The target is a bacterial arsenate reductase: MPLTVTLYHNNRCSKSRAALSLLQVRGVKTKVVDYLHSPPSFDELQSIFEKLGAESPRVMMRVKDDLYCELGLDNPDLSNDDLLRAVAEHPKLLERPIVVSGDKAAIGRPLENIEALL

The starting binder is a nanobody: QVQLQESGGGLVQAGGSLRLSCAASGHISDFFEVGWFRQAPGKEREFVGAIFIKIDVASYADSVKDRFTISRDNAKNTVYLEMNNLKPEDTAVYYCAAEDENSDGDSDGEDAYYWGQGTQVTVSS

Predicted structure:
């Protein structure tokens, strides 16, 4: 069976559009999640974080966004769960694009991270 | 610092064709994305299509898929939008836009782009 990946996508983001185009050109069957209009749950975000294999959920967050600063999310005392709940409550905080393939995930910044996943 | 100049707009009958050009002052190989947007009067600017330079892949909005083609000529430092089977709803000002390879890409939307001045396309019924 062809491998289906999940792409967390914002069509207004050039990096996200590039990821979609790459997956399409490579013939990868893709489930596209418009995460601003179909926001991932806390459990889904936790799963993504685990699959990324990163030390902090901040890698999957838009840390330069004004809302990130307004919510004080740079506070080092916040737990991983605190950060993931903030993304669940404010989906615009999710970094994009993110591709999930099986038990692994990658953030397409740079786009080559997605190529390595395929 | 980067300047983009569109040309090729005009008046065309429905079903007709036009080819727009976007000439860049810098090397187009230095961009992450070069694309086309359009804005009809009283409407928000909308994405038409783009070419992602490093992977050499173009993508298109569903409304223009199979009618529009984006290509480039690196020697002329130019990106083209070939529009076929034009419809009155394609009437708009068409803008060339480019995103620098070094852009962090954090903004949602069009604020990260260098923009051309636009060229009018009018499709009469």
């Amino acid at each position: 069976m062809p491998l289906t990946v999940t792409l967390y996508h914002n069509n207004r983001c050039s990096k996200s559009r590039a990821a979609l185009s790459l997956l399409q050109v490579r013939g990868v069957k893709t489930k596209v999640v418009d995460y601003l209009h179909s926001p991932p749950s806390f459990d889904e975000l936790q799963s993504i974080f685990e699959k990324l294999g990163a030390e902090s959920p901040r890698v999957m967050m838009r840390v330069k966004d004004d809302l990130y600063c307004e919510l004080g999310l740079d506070n080092p005392d916040l737990s991983n769960d605190d950060l993931l709940r903030a993304v669940a409550e404010h989906p615009k905080l999710l970094e994009r694009p993110i591709v999930v393939s099986g038990d692994k995930a990658a953030i397409g910044r740079p786009l080559e991270n997605i190529e390595a996943l395929l | 610092q980067v300047q983009l100049q569109e040309s090729g707009g005009g008046l065309v009958q429905a079903g007709g064709s036009l080819r727009l050009s976007c000439a860049a002052s810098g090397h187009i190989s230095d961009f992450f994305e070069v694309g086309w947007f359009r804005q009809a009067p009283g409407k928000e600017r909308e994405f038409v299509g783009a070419i992602f330079i490093k992977i050499d892949v173009a993508s298109y909005a569903d409304s223009v898929k199979d009618r529009f083609t984006i290509s480039r000529d690196n020697a002329k430092n130019t990106v083209y939008l070939e529009m076929n089977n034009l419809k009155p709803e394609d009437t708009a000002v068409y803008y060339c836009a480019a995103e620098d390879e070094n852009s962090d890409g954090d903004s949602d939307g069009e604020d990260a782009y260098y923009w051309g001045q636009g060229t009018q396309v009018t499709v009469s019924s």

The site combines a helical face, running from target Ser14 to Val25, with loops bearing the positively charged target residues Arg12, Arg62, Lys64 and Arg96. Numbering is sequential along each chain, not by an antibody scheme, and residues belong to the binder unless marked as the target's. Every structure here, like every gain, loss or tie, is computed rather than measured.

## Round 1

Q: In CDR2, Phe52 rests against target Arg17, Ala18 and Ser21, Lys54 has no steady partner, and Ile55 meets target Leu22 and Leu111. What does Phe52→Met/Lys54→Arg/Ile55→Leu do?

A: The variant is predicted to bind more tightly and becomes the incumbent, the design that later changes build on. Met52 contacts target Ala18 and Leu111, Leu55 covers target Ser21 and Leu22, and Arg54 forms a salt bridge with target Glu115. Flexible nonpolar side chains may fit the helix better, though the added charge pair could also contribute.

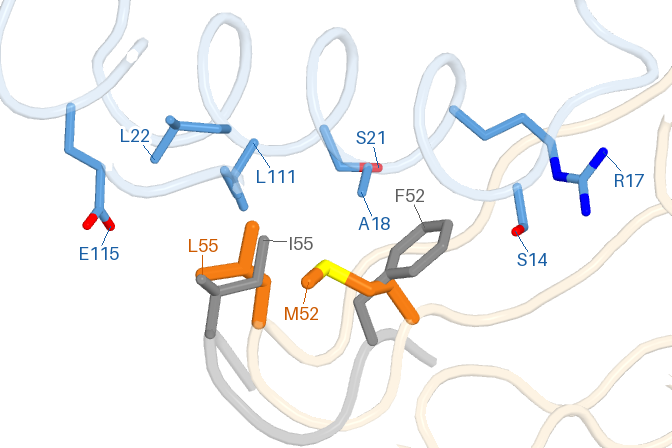
Ile55→Leu and Phe52→Met near target Ala18, Ser21, Leu22 and Leu111, with old side chains gray, new ones orange and target residues blue. In every panel, a dashed line is a polar contact in that particular model; only those that persist from model to model count as bonds in the text.

## Round 2

Q: Phe32 in CDR1 lies on target Ser14, Lys15 and Ala18. Arg54 pairs with target Glu115, and Asp108 in CDR3 with target Arg62 and Arg96. How does Phe32→Gly/Arg54→Phe/Asp108→Tyr fare?

A: It is far less likely to bind, by the model, which finds no reliable placement for it. Stripping away a ring and the charge pairs together probably removes too much support.

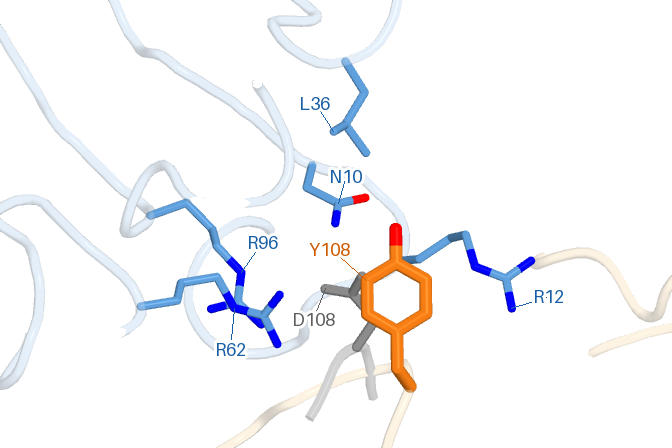
Asp108→Tyr beside target Asn10, Arg62 and Arg96.

## Round 3

Q: Target Arg62 and Arg96 hydrogen-bond to the backbone of Asp106, brush Ser107 and pair with Asp108, while Tyr113 hydrogen-bonds to target Arg17. What follows from Asp106→Ala/Ser107→Val/Asp108→Arg/Tyr113→Leu?

A: Predicted binding is far weaker, and no dependable complex emerges. A loop that trades acids for a positive charge plausibly suits the target's arginines poorly.

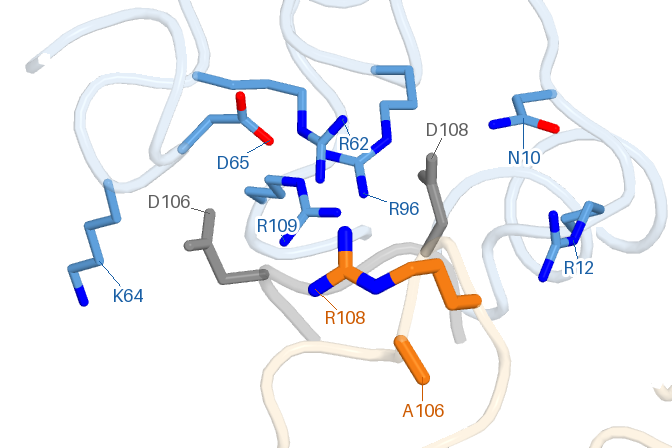
Asp106→Ala and Asp108→Arg, laid onto the earlier pose near target Arg62 and Arg96.

## Round 4

Q: Glu33 in CDR1 forms a salt bridge with target Arg17, Val34 and Asn102 lack steady contacts, and Ser107 grazes target Arg62 and Arg96. What about Glu33→Asp/Val34→Ile/Asn102→Asp/Ser107→Tyr?

A: This design is predicted to bind more tightly, and all four changes carry forward. Asp33 keeps the bridge and also meets target Ser14, while the other three have no steady partner. Framework Arg45 and Phe47 gain contacts with target Arg12 and Asn11 respectively, although CDR3 loses some. The shorter acid may let the nanobody sit closer.

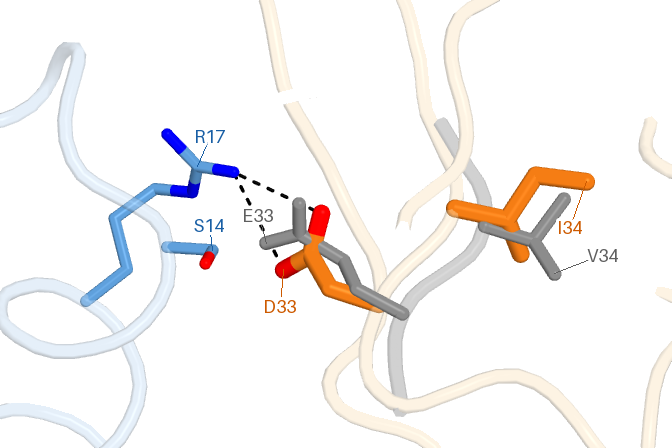
Glu33→Asp and Val34→Ile with target Ser14 and Arg17.

## Round 5

Q: Asp33 pairs with target Arg17 and Glu110 with target Arg12. Val57 sits against target Ser21 and Val25, and Asp102 is unengaged. How does Asp33→Glu/Val57→Thr/Asp102→Tyr/Glu110→Tyr compare?

A: It is predicted to bind more weakly, in a shifted pose. Glu33 retains its bridge, but Thr57 only skims the helix, and Tyr110 leans on target Lys64 instead of pairing with target Arg12. Lost nonpolar contact and lost charge are both plausible causes.

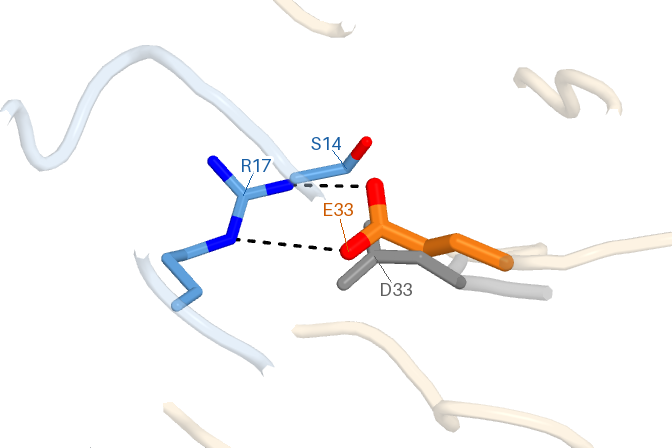
Asp33→Glu beside target Ser14 and Arg17.

## Round 6

Q: Asp30 and Ile53 make no steady contact, and Ser59 in CDR2 just reaches target Arg17. What comes of Asp30→Ser/Ile53→Trp/Ser59→Asn?

A: By the model, binding becomes far less likely. Asn59 meets target Leu20 and hydrogen-bonds to target Ser21 and Gln24, while Glu110 loses its salt bridge. Ser30 and Trp53 stay unengaged, so the contacts hardly explain a drop this large.

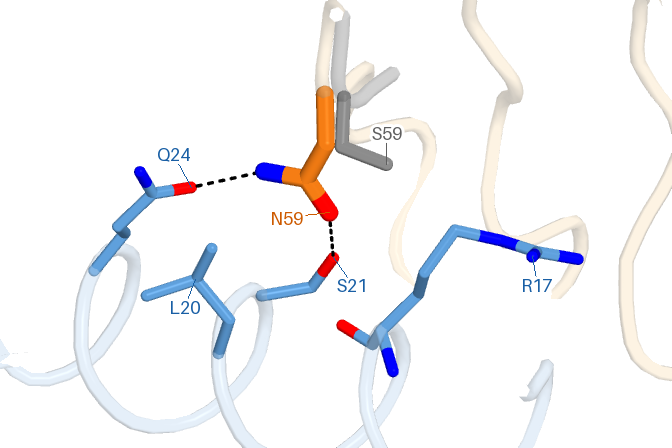
Ser59→Asn among target Arg17, Leu20, Ser21 and Gln24.

## Round 7

Q: In the incumbent, Arg54 pairs with target Glu112 and Asp108 with target Arg62, while Tyr107 and Asp111 lack partners. What does Arg54→Tyr/Tyr107→Glu/Asp108→Gly/Asp111→Gln bring?

A: The variant is predicted to bind far more weakly. Gly108 scarcely reaches target Arg62, and the other new residues hold nothing. The unreplaced salt bridges are the likely cost.

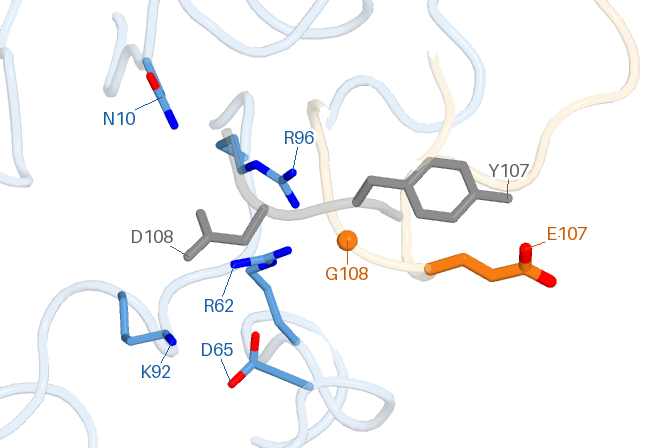
Asp108→Gly and Tyr107→Glu near target Arg62 and Arg96.

## Round 8

Q: Phe32 covers target Ser14, Lys15 and Ala18, and Gly109 in CDR3 brushes target Arg12. What happens with Phe32→Gln/Gly109→Trp?

A: Much weaker binding is predicted. Gln32 hydrogen-bonds to target Lys15 in place of the ring's broad contact. Trp109 adds no real contact, and Asp108 and Glu110 lose their salt bridges, perhaps because the bulk between them distorts the loop.

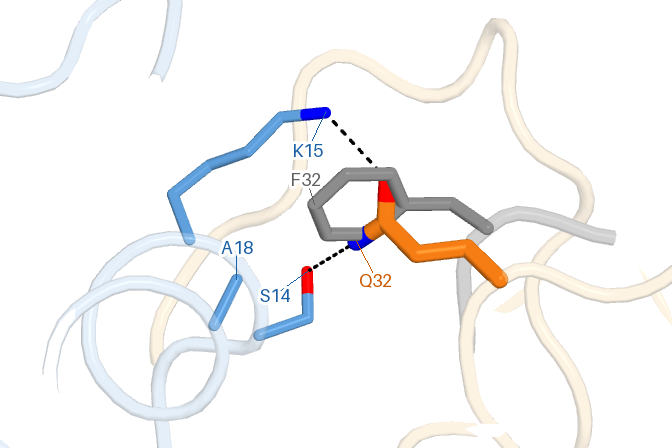
Phe32→Gln against target Ser14, Lys15 and Ala18.

## Round 9

Q: Ile53 and Ala112 have no steady partners, and Ser59 grazes target Arg17. Where does Ile53→Trp/Ser59→Asn/Ala112→Tyr lead?

A: The model makes it far less likely to bind. The nanobody shifts, and target Arg17 gains a hydrogen bond to Asn59 but loses its bridge to Asp33. Trp53 and Tyr112 offer little contact, and their size may disturb the loops.

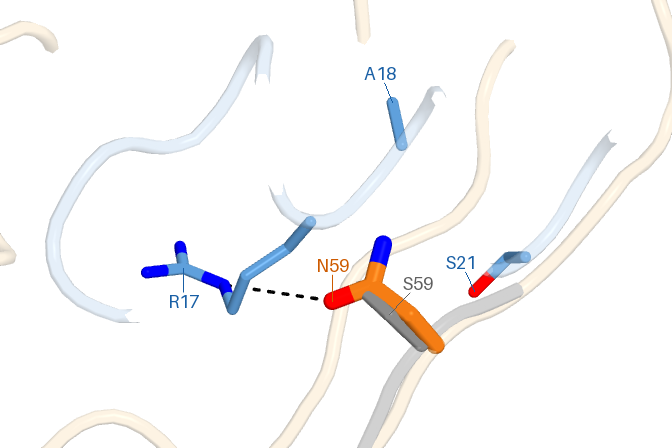
Ser59→Asn near target Arg17 and Ser21, with the old binder laid onto the new pose.

## Round 10

Q: Asp33 pairs with target Arg17, while Leu55 and Val57 together cover target Ser21, Leu22 and Val25. Ala112 is unengaged. How does Asp33→Ala/Leu55→Ile/Val57→Ser/Ala112→Tyr do?

A: Binding is far less likely by the model, and no trustworthy pose appears. Removing both an acid and nonpolar surface probably loosens the hold on the helix.

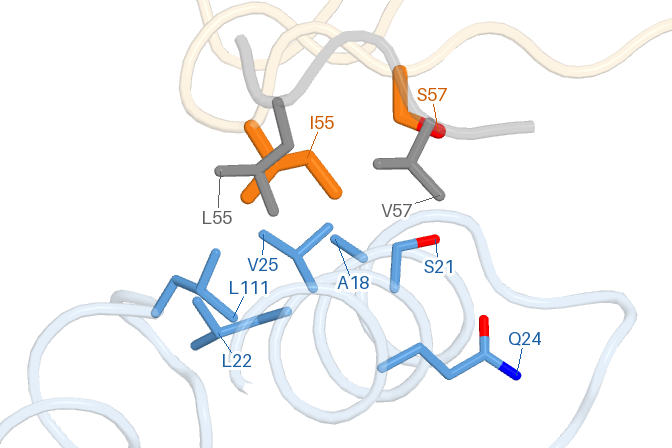
Leu55→Ile and Val57→Ser with target Ser21, Leu22 and Val25.

## Round 11

Q: Asp33, Asp108 and Glu110 pair with target Arg17, Arg62 and Arg12 respectively, and Tyr107 has no partner. What is the effect of Asp33→Glu/Tyr107→Phe/Asp108→Arg/Glu110→Tyr?

A: The design is predicted to bind more weakly. Its pose moves, and although Glu33 keeps its bridge, Tyr110 turns to target Lys64 and Arg108 lands near target Arg12. Replacing attraction with repulsion likely hurts.

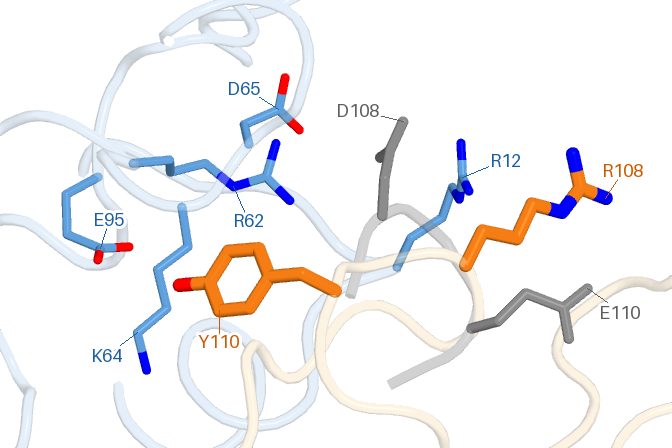
Asp108→Arg and Glu110→Tyr near target Arg12, Arg62 and Lys64, with the old binder laid onto the new pose.

## Round 12

Q: Ser59 lightly touches target Arg17, and Tyr113 in CDR3 now has no steady contact. What results from Ser59→Asn/Tyr113→Lys?

A: Tighter binding is predicted, and this becomes the incumbent. Asn59 rests on target Leu20 and hydrogen-bonds to target Ser21 and Gln24, while Glu99 loses its bridge to target Lys15. The amide's longer reach may help, though the unengaged Lys113 cannot be ruled out. Rounds 6 and 9 also contain Asn59, so their shared Trp53 becomes a suspect.

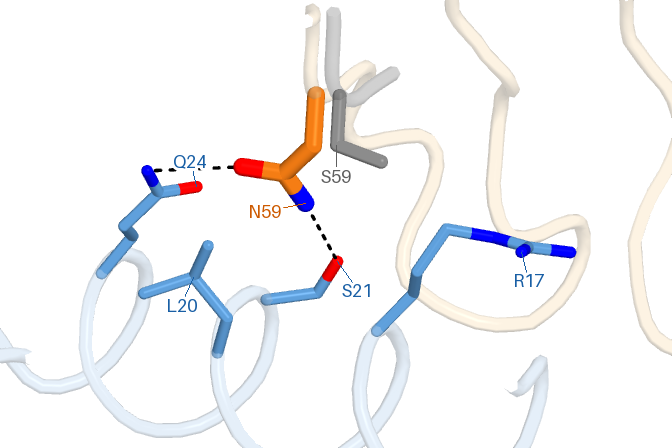
Ser59→Asn beside target Leu20, Ser21 and Gln24.

## Round 13

Q: Asn59 hydrogen-bonds to the helix, Asp100 brushes target Lys15, Asp106 lies near the like charge of target Glu95, and Tyr107 is unengaged. What about Asn59→Thr/Asp100→Gly/Asp106→Glu/Tyr107→Val?

A: It is predicted to bind about as tightly, so the incumbent stays. Thr59 sits against target Leu20 and Ser21, and Glu106 meets target Lys64 while remaining near target Glu95. New contacts may offset the lost hydrogen bonds.

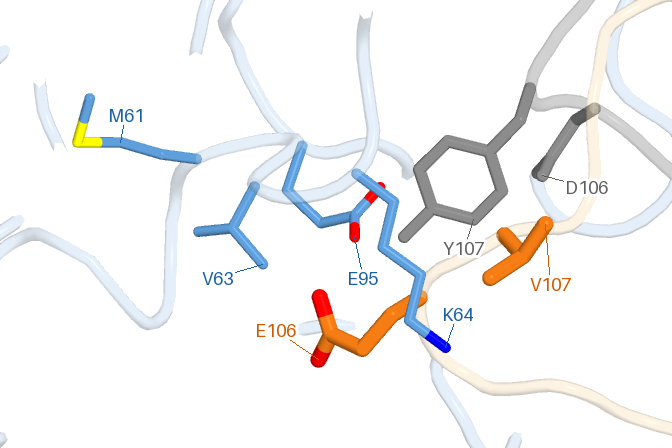
Asp106→Glu and Tyr107→Val near target Lys64 and Glu95, with the old binder laid onto the new pose.

## Round 14

Q: Asp33 pairs with target Arg17, Asp106 neighbors target Glu95, and Gly109 skims target Arg12, Arg62 and Arg96. How does Asp33→Glu/Asp106→Gln/Gly109→Ala fare?

A: Predicted binding is far weaker. Glu33 keeps the bridge, Gln106 grazes target Lys64, and Ala109 has no steady contact. These modest differences explain little, though the loop may need its negative charge or glycine's flexibility.

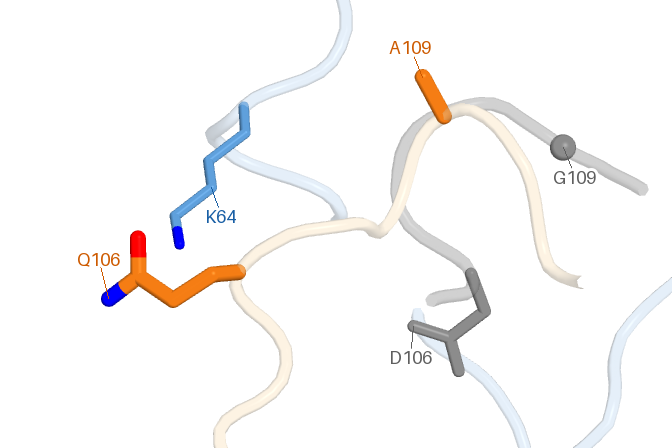
Asp106→Gln and Gly109→Ala with target Lys64, the old binder laid onto the new pose.

## Round 15

Q: Asp33 and Asp104 pair with target Arg17 and Lys64 respectively, Asn59 bonds to the helix, and Gly109 skims the target's loop arginines. What does Asp33→Ala/Asn59→Ser/Asp104→Arg/Gly109→Tyr do?

A: It is far less likely to bind, by the model. In a shifted pose, Tyr109 lies against target Arg12, but both salt bridges and the hydrogen bonds at position 59 vanish, which probably outweighs that gain.

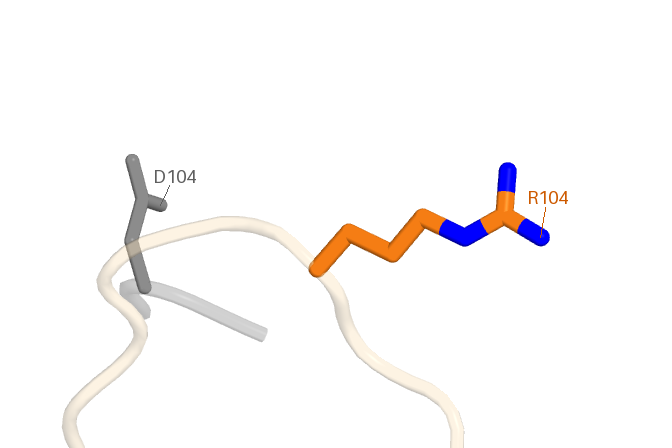
Asp104→Arg, with the old binder laid onto the new pose and no target residue close enough to draw.

## What the target favors

The best design comes from round 12 and is predicted to bind far more tightly than the start, with a confidently modelled interface. It carries Glu33→Asp/Val34→Ile/Phe52→Met/Lys54→Arg/Ile55→Leu/Ser59→Asn/Asn102→Asp/Ser107→Tyr/Tyr113→Lys.

Its sequence is: QVQLQESGGGLVQAGGSLRLSCAASGHISDFFDIGWFRQAPGKEREFVGAIMIRLDVANYADSVKDRFTISRDNAKNTVYLEMNNLKPEDTAVYYCAAEDEDSDGDYDGEDAKYWGQGTQVTVSS

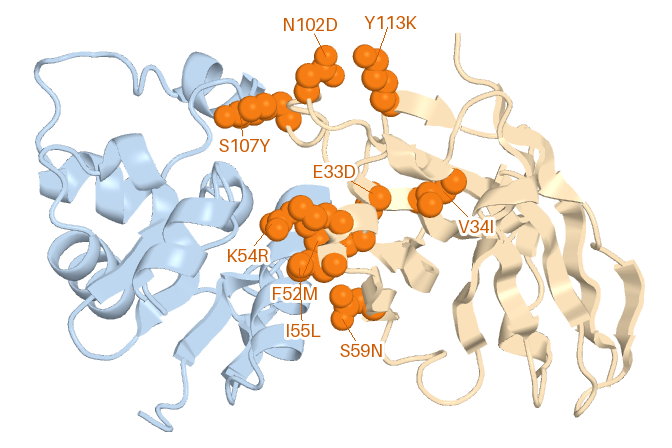
The final complex, with the target pale blue, the binder pale orange and side chains that differ from the start as orange spheres.

Because the changes come in groups, lessons about single positions are inferences. Along the target's helix, the predictions favor nonpolar cover from Phe32, Met52, Leu55 and Val57, plus a short acid at position 33 for target Arg17. At position 59 they favor a modest polar side chain reaching target Leu20 and Ser21, such as asparagine or perhaps threonine. Framework Arg45 and Phe47 add support at target Arg12, Asn11 and Arg17.

Facing the target's basic loops, the predictions favor an acidic CDR3, with Asp104 for target Lys64, Glu110 for target Arg12, and glycine at position 109. Asp108 also seems worth keeping: it has no steady contact in the final complex, yet every variant replacing it fares worse. The predictions disfavor swapping these acids for neutral or positive residues, making position 32 or 57 small or polar, and putting bulky rings at positions 53, 109 or 112.